The target is a CheW-like domain-containing protein from Eubacteriales. The site in question combines strand residues, the end of a helix and neighboring loops, and the binder is an 81-residue minibinder. Every structure and every statement about binding here comes from computed interface scores, with no experiment behind it.

Target sequence: MSMEEQKFVIFQLADQRYGMHLMRVNGIEQDYHVIPVPNAPEGISGIINLRGIVIPVYSLRERFGMNPRIDNPGKSLLVTNSHGTLLAYEVDAVEEIEEVSKECINPMPSVASNEETSFMEWVLHIGNDIVIAINVDKVLSEDAKQLVDQLIEENQ

Starting binder: GEKEFAERLQARLQRKARRELNVEPDRISVWIEDGQLYFSFDGRVFLVEGAWNSWPTPEEGIEINSRVMLHVIRPIVRKSQ

A model of the two together, with the target as the first chain:
């Protein structure tokens, strides 16, 4: 019996490939201007106005504990939807969309009592490459999500 | 076996942490106890949940677990700098 394929958007952080489910991605933006917001929550670099919609911008490098990359003309936003909340994740580059059969998708191991690893949920086998895929619904803690919701409300 | 897997994983993690984070190898230990995979960084002990040998090959298990462990270590190092 053949396994159904799932589609992932592949992106880069620090010259490593990562993925997220395509169904969570509303769009990819490459020419954008982040509007700074005073007292933004940790990880939020500001907001964008995308066709009249205010969307907070979150650094995935910061979420992964990586150093910021200051001069990256190829950087992109992955505009995501998690249960009605729109958030733009800034990444080093967006590559391609990959179709991955279900047998090439395995769960990531988790570390007990450690929230820093819970959002890295899947291992994808793409050719000879191993790609970590994140679960968009788990990137923000519930506390951080509340702060993001407040930020959106205050800037409408 | 368990011991060989843990030793290879420790070496892989130590190499990644030195390269990416300038972390000395002696700050990291990896071992398996009662079938459970553990690692430590600066004396802090972490449990990696799930079967240590559930991967199609030992090499894949070593690579994936080393990436998980590095992700735990990275923010700790960043905060101390």

Each step makes substitutions in the parent sequence, the best binder so far, and they are carried forward only if the variant outranks it.

What does I64F do? The binder's I64, in its second helix, rests against the target's M108, P109, V123 and I130. Predicted binding is greatly reduced. Phenylalanine reaches the same four residues, but the binder's L47 and E49 stop packing against target A112, and its W55 trades target P109 for H125. The ring probably crowds its neighbors out of position, and a new contact between binder H71 and target Y18 does not compensate.

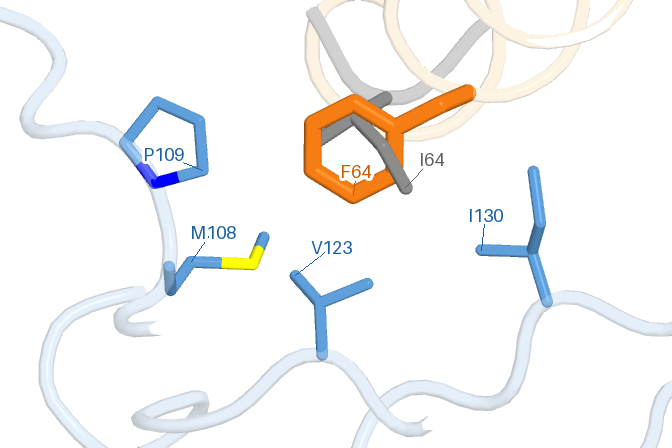
I64F among the target's M108, P109, V123 and I130, with the old side chain gray, the new one orange and target residues blue. Throughout, dashed lines are the polar contacts of just the one model drawn; only those that persist from model to model count as bonds in the text.

How about E49M? This loop glutamate hydrogen-bonds to the target's S110, both backbone to backbone and through a side chain, and touches A112. Predicted binding is essentially unchanged, so the parent stays. Methionine keeps the backbone bond and lies against S110 and A112, suggesting that the other hydrogen bond is dispensable or that packing replaces it.

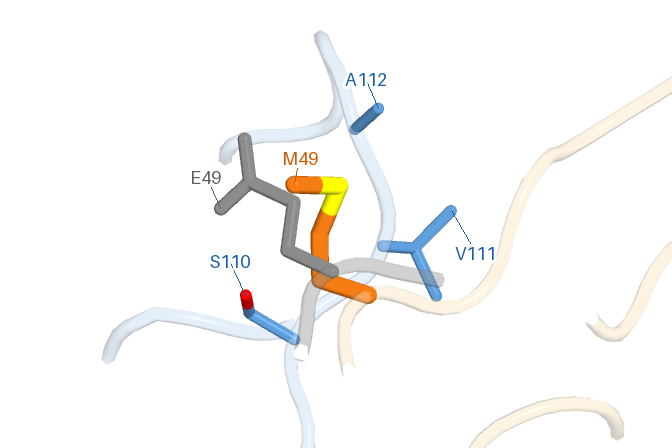
E49M beside the target's S110, V111 and A112.

What happens with R74M? Farther along the second helix, R74 hydrogen-bonds to the backbone of the target's F64 and lies over G65 and M66. The substitution is strongly disfavored by the calculation, and no reliable binding pose emerges. Methionine has no side-chain donor for a backbone carbonyl, which may be what this spot requires.

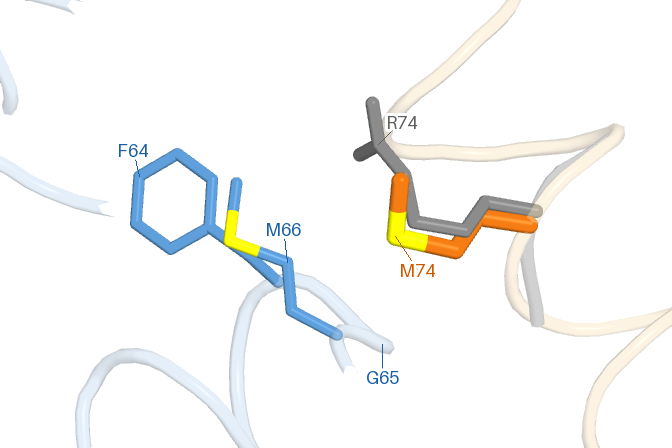
R74M overlaid on the parent pose, near the target's F64, G65 and M66.

And R74Q, replacing that same arginine at the target's F64, G65 and M66? Computed binding goes up, and R74Q joins the parent sequence. Glutamine preserves the hydrogen bond and both packing contacts. Meanwhile binder H71 gains packing and a hydrogen bond with target Y18, and binder W55 lets go of target V123. A shorter, neutral donor may let the helix settle more comfortably.

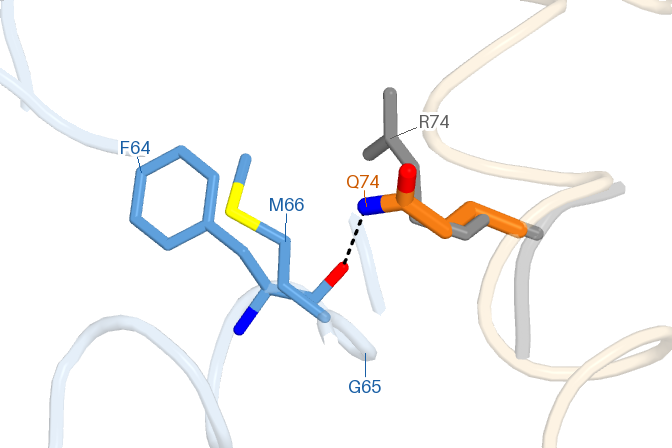
R74Q with the target's F64, G65 and M66.

Does D26S matter? The binder's D26 sits in a loop with no lasting contact with the target. The score is about level, and the parent is retained. Serine makes no lasting contact either, so the interface probably senses little difference.

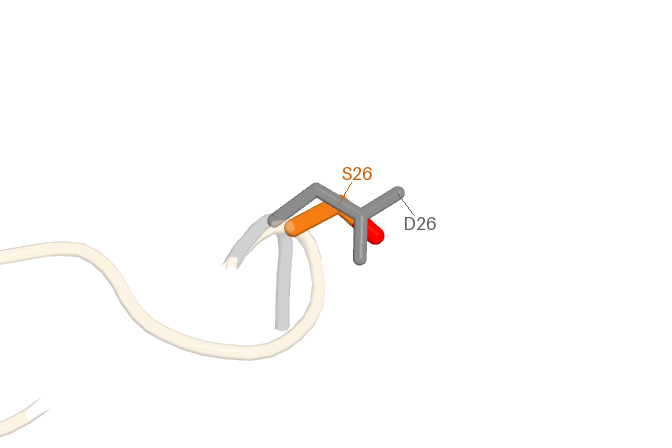
D26S, with no target residue near enough to draw.

What comes of V68I? This second-helix valine touches the target's M108 and P109. The variant is far inferior by the score. The binder adopts a different pose, in which isoleucine has no consistent partner. One extra carbon seems hard to accommodate in this particular sequence, though the contacts do not show why.

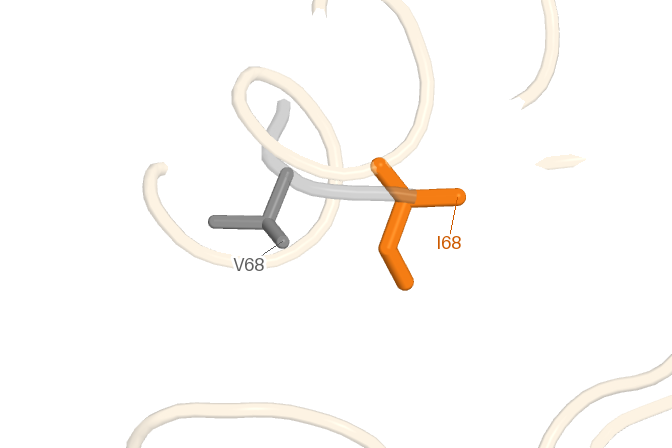
V68I, with the old binder overlaid on the new pose and no target residue near enough to draw.

Where does L47M+Q74S lead? L47, in the binder's third strand, pairs backbones with the target's A112 and packs against it, while Q74 bonds to target F64 and covers G65 and M66. The pair is expected to hurt. Methionine keeps both A112 contacts, but serine reaches only target G65, bonding to its backbone. Binder V68 and H71 also lose packing with target M108 and Y18, respectively. Serine may be too short, although the two effects cannot be separated.

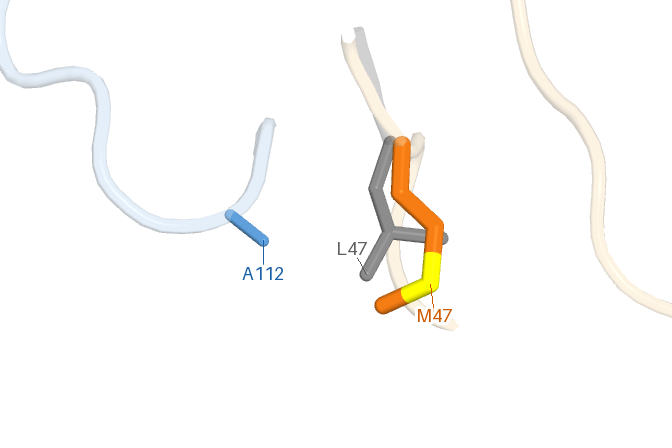
L47M next to the target's A112.

What about N65G+R67A, both in the second helix? N65 only grazes the target's P109, whereas R67 hydrogen-bonds to the backbone of I130 and leans on I132. Computed binding goes down sharply. Glycine has no regular partner and alanine merely brushes target I132. The lost arginine bond could be responsible, as could glycine's tendency to loosen a helix.

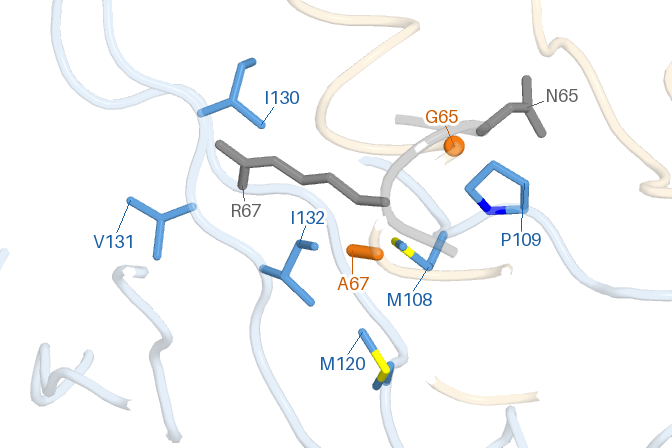
N65G+R67A near the target's M108, P109, I130 and I132.

How does N65H+V68I fare? The asparagine just skims the target's P109, and the valine touches M108 and P109. The pair is favored by the calculation and enters the parent sequence alongside R74Q. Histidine now packs against target P109, while isoleucine reaches M108, V111, T117 and M120. Since V68I alone scored much worse, the histidine evidently changes its setting, perhaps steadying a pose in which the larger side chain fits this mostly hydrophobic patch. Whether N65H would help alone is untested.

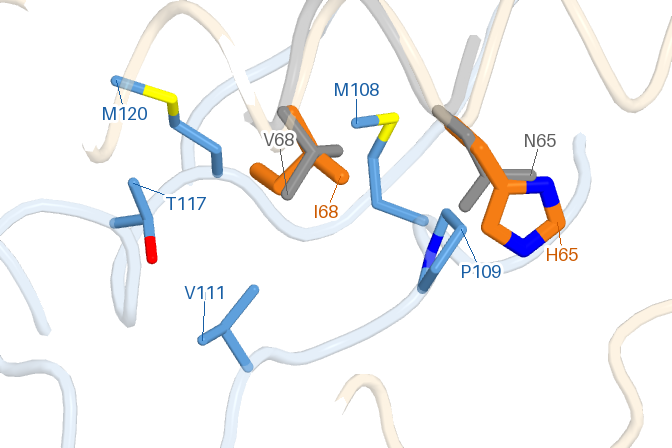
N65H+V68I with the target's M108, P109, V111, T117 and M120.

What follows from F46Y+K79D? F46, in the third strand, rests on the target's V111, and K79, in the second helix, forms a salt bridge with target E116. Predicted binding is much reduced. Neither new residue holds a contact, and binder E60, V72 and P75 lose packing as well. Aspartate would repel E116, and tyrosine brings a hydroxyl to a nonpolar contact, so either could be at fault.

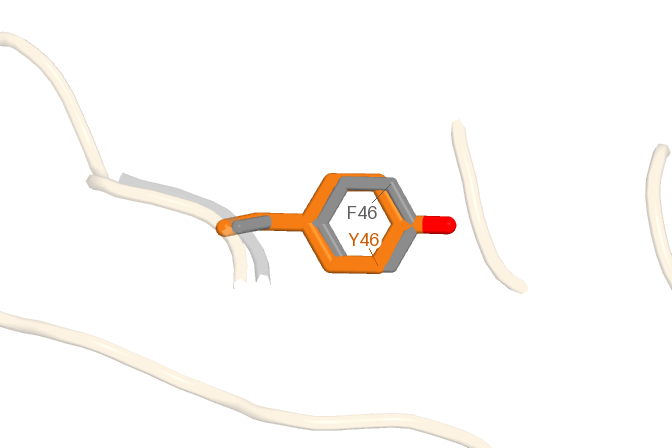
F46Y, with the old binder overlaid on the new pose and no target residue near enough to draw.

What is the effect of L47I alone? The leucine both pairs backbones with the target's A112 and packs against it. The variant is inferior by the score. Isoleucine keeps the backbone bond but loses the packing, presumably because branching nearer the backbone puts its bulk in a different place.

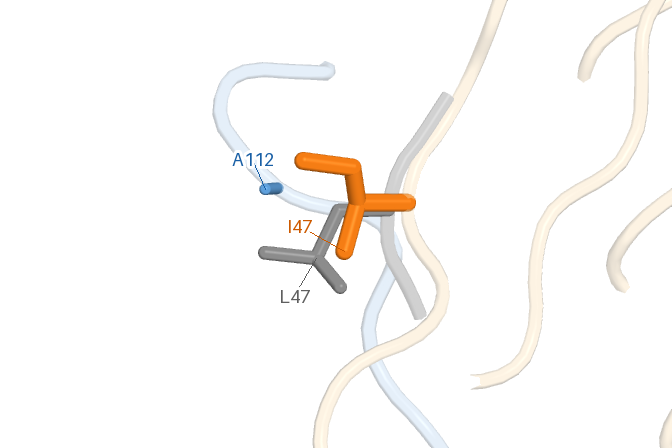
L47I beside the target's A112.

How does the interface respond to E60P+R78Q? In the second helix, E60 touches and hydrogen-bonds to the target's H125, while R78 lies over G65 and M66 and bonds to the M66 backbone. The pair is heavily disfavored by the calculation, with no trustworthy pose. Proline cannot make glutamate's bond and may distort the helix, and glutamine has less reach than arginine. Their shares of the loss are unknown.

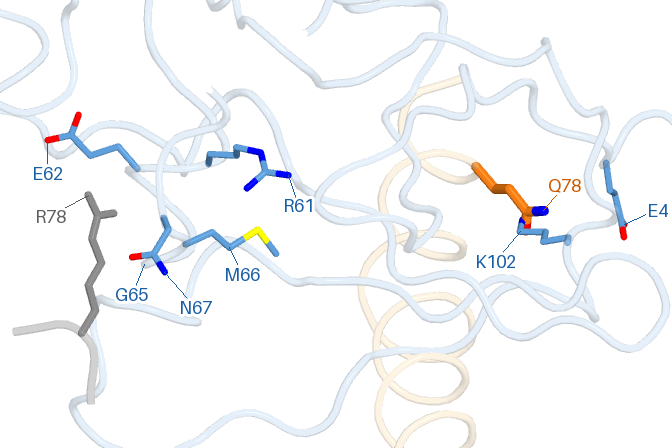
R78Q overlaid on the parent pose, near target residues including E62, G65, M66 and N67.

And L47S, at the leucine that bonds to and packs against the target's A112? Computed binding goes down a long way. Again the backbone bond survives and the packing disappears. The loss is larger than with isoleucine, which suggests that nonpolar bulk matters here, for the contact or for the binder's own fold.

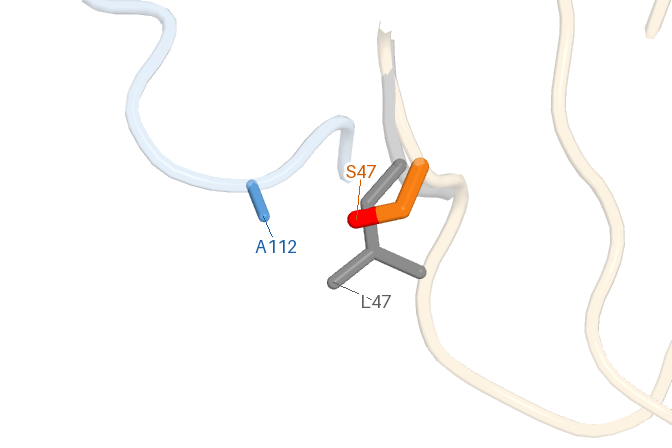
L47S beside the target's A112.

What does I68N bring? The isoleucine nestles among the target's M108, V111, T117 and M120. The substitution is expected to hurt badly, and the complex can no longer be modelled with confidence. Burying an amide among largely nonpolar side chains would probably leave its hydrogen-bonding needs unmet.

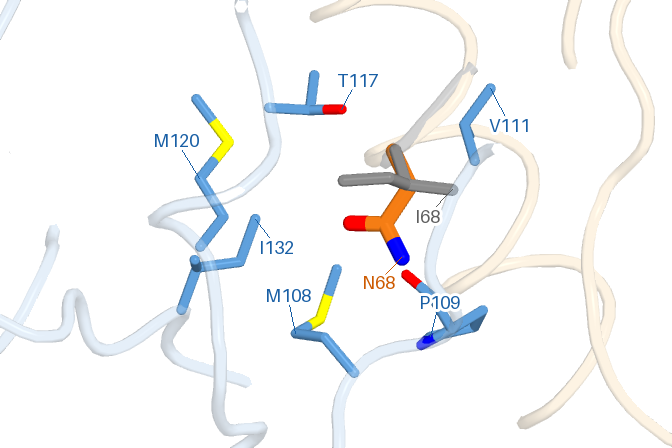
I68N overlaid on the parent pose, near the target's M108, V111, T117 and M120.

What becomes of R67W+H71L? R67 bonds to the backbone of the target's I130 and touches I132. One helical turn along, H71 bonds to target Y18 and packs against Y18, F64 and M120. The variant is far inferior by the score and has no dependable pose. Leucine cannot supply histidine's hydrogen bond, and tryptophan is a bulky, rigid substitute for arginine, so either might unseat the helix.

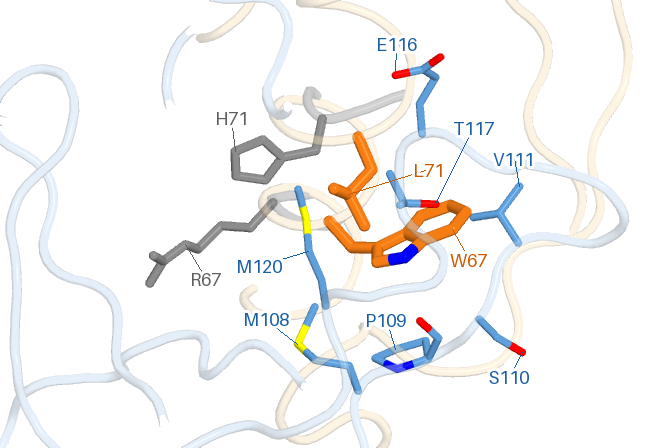
R67W+H71L overlaid on the parent pose, near target residues including M108, V111, T117 and M120.

What does L47M+Q74S do now that the parent carries H65 and I68? As before, L47 engages the target's A112, and Q74 its F64, G65 and M66. Predicted binding is reduced, this time by a wide margin. Methionine again holds A112, but serine only brushes target F64 and G65, with no hydrogen bond. Binder H71 loses target Y18, and binder R78 loses its bond to target M66. This pattern points toward serine, without isolating it.

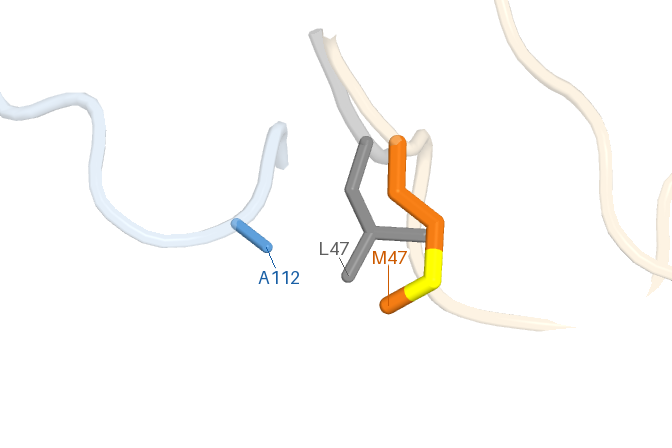
L47M against the target's A112.

How about L47R+E60A? The leucine bonds to and packs against the target's A112, and the glutamate does likewise with H125. Computed binding goes down. Arginine retains both A112 contacts, probably using its long nonpolar stem, while alanine gives up H125 and just grazes target I130. Binder E63 picks up target I130, and binder I68 loses target M120. The missing H125 bond is a plausible cause, though arginine may contribute.

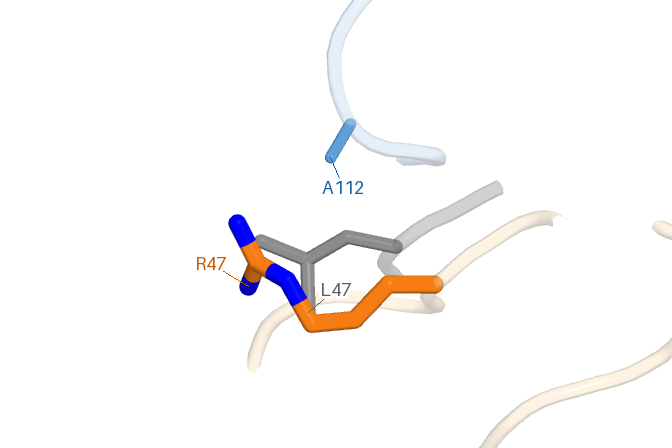
L47R next to the target's A112.

What happens with W55Q? This loop tryptophan lies against the target's P109. The calculation strongly disfavors the substitution and finds no convincing pose. Aromatic rings stack well on proline, and glutamine offers no comparable face. The tryptophan may also support the binder's own loop.

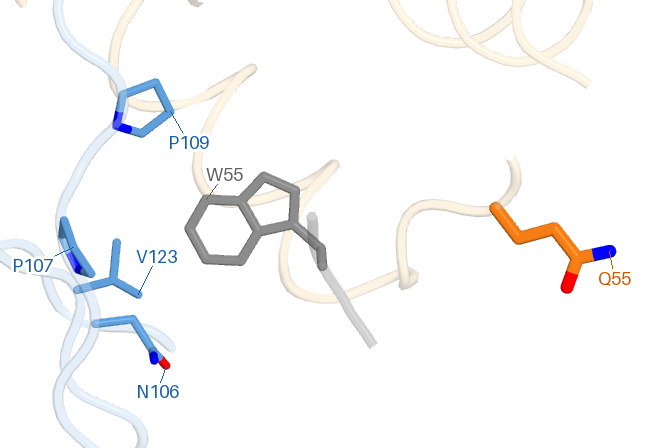
W55Q overlaid on the parent pose, near the target's N106, P107, P109 and V123.

And H71I+Q74R? H71 bonds to the target's Y18 and packs with Y18, F64 and M120, while Q74 engages F64, G65 and M66. The pair is expected to hurt considerably. Arginine reproduces glutamine's contacts, but isoleucine touches only target T117 and M120, and binder I68 loses target M120. Giving up the histidine's contacts probably matters, although arginine at 74 already ranked below glutamine in an earlier parent.

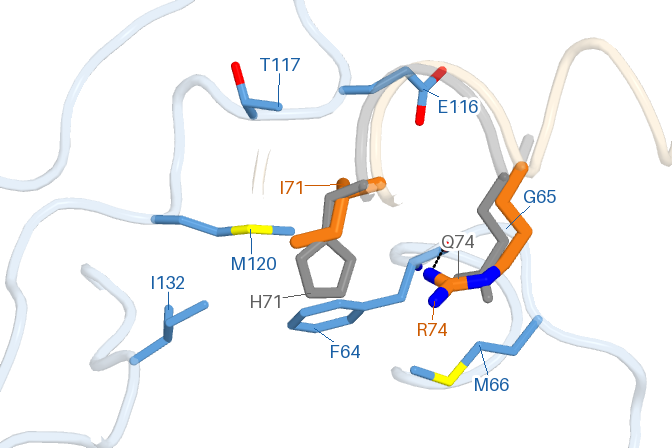
H71I+Q74R with target residues including F64, G65, M66, T117 and M120.

The best design overall is therefore the starting binder with N65H+V68I+R74Q. Its predicted binding is greatly improved over the start, and its interface is modelled with confidence.

Final binder: GEKEFAERLQARLQRKARRELNVEPDRISVWIEDGQLYFSFDGRVFLVEGAWNSWPTPEEGIEIHSRIMLHVIQPIVRKSQ

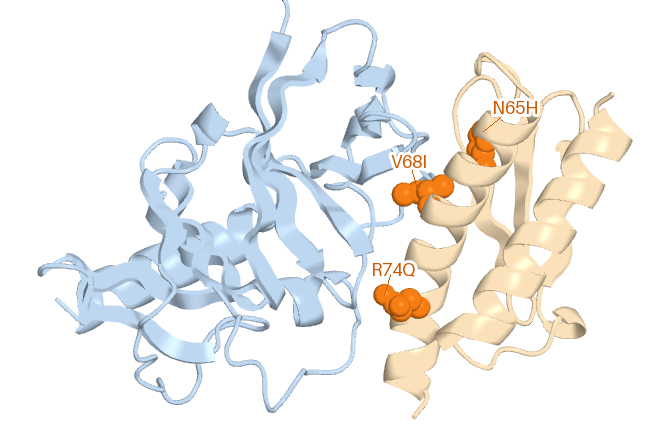
The final complex, with the target pale blue, the binder pale orange and the side chains that differ from the start shown as orange spheres.

So what does this target want from a binder? The predictions favor a closely fitted nonpolar center over the target's M108, P109, V111 and M120. On the binder, that means isoleucine at 64, tryptophan at 55, and isoleucine at 68 provided histidine accompanies it at 65. Along the target's S110 to A112, they favor backbone pairing through binder positions 47 and 49, with leucine at 47 for packing, while 49 accepts glutamate or methionine.

Around that center, the preferred design places polar side chains where they have partners. Binder Q74 bonds to the backbone of target F64, and its advantage is the best isolated. Binder E60, R67, H71, R78 and K79 meet target H125, I130, Y18, M66 and E116, respectively, and binder F46 covers target V111. These six look worth keeping, though each was changed only alongside another substitution.

The calculations argue against phenylalanine at binder position 64, small or polar replacements at 47, amides at 55 or 68, and methionine at 74. They also caution against judging a side chain apart from its neighbors, since the same isoleucine at 68 appears in both a sharply disfavored variant and the best design.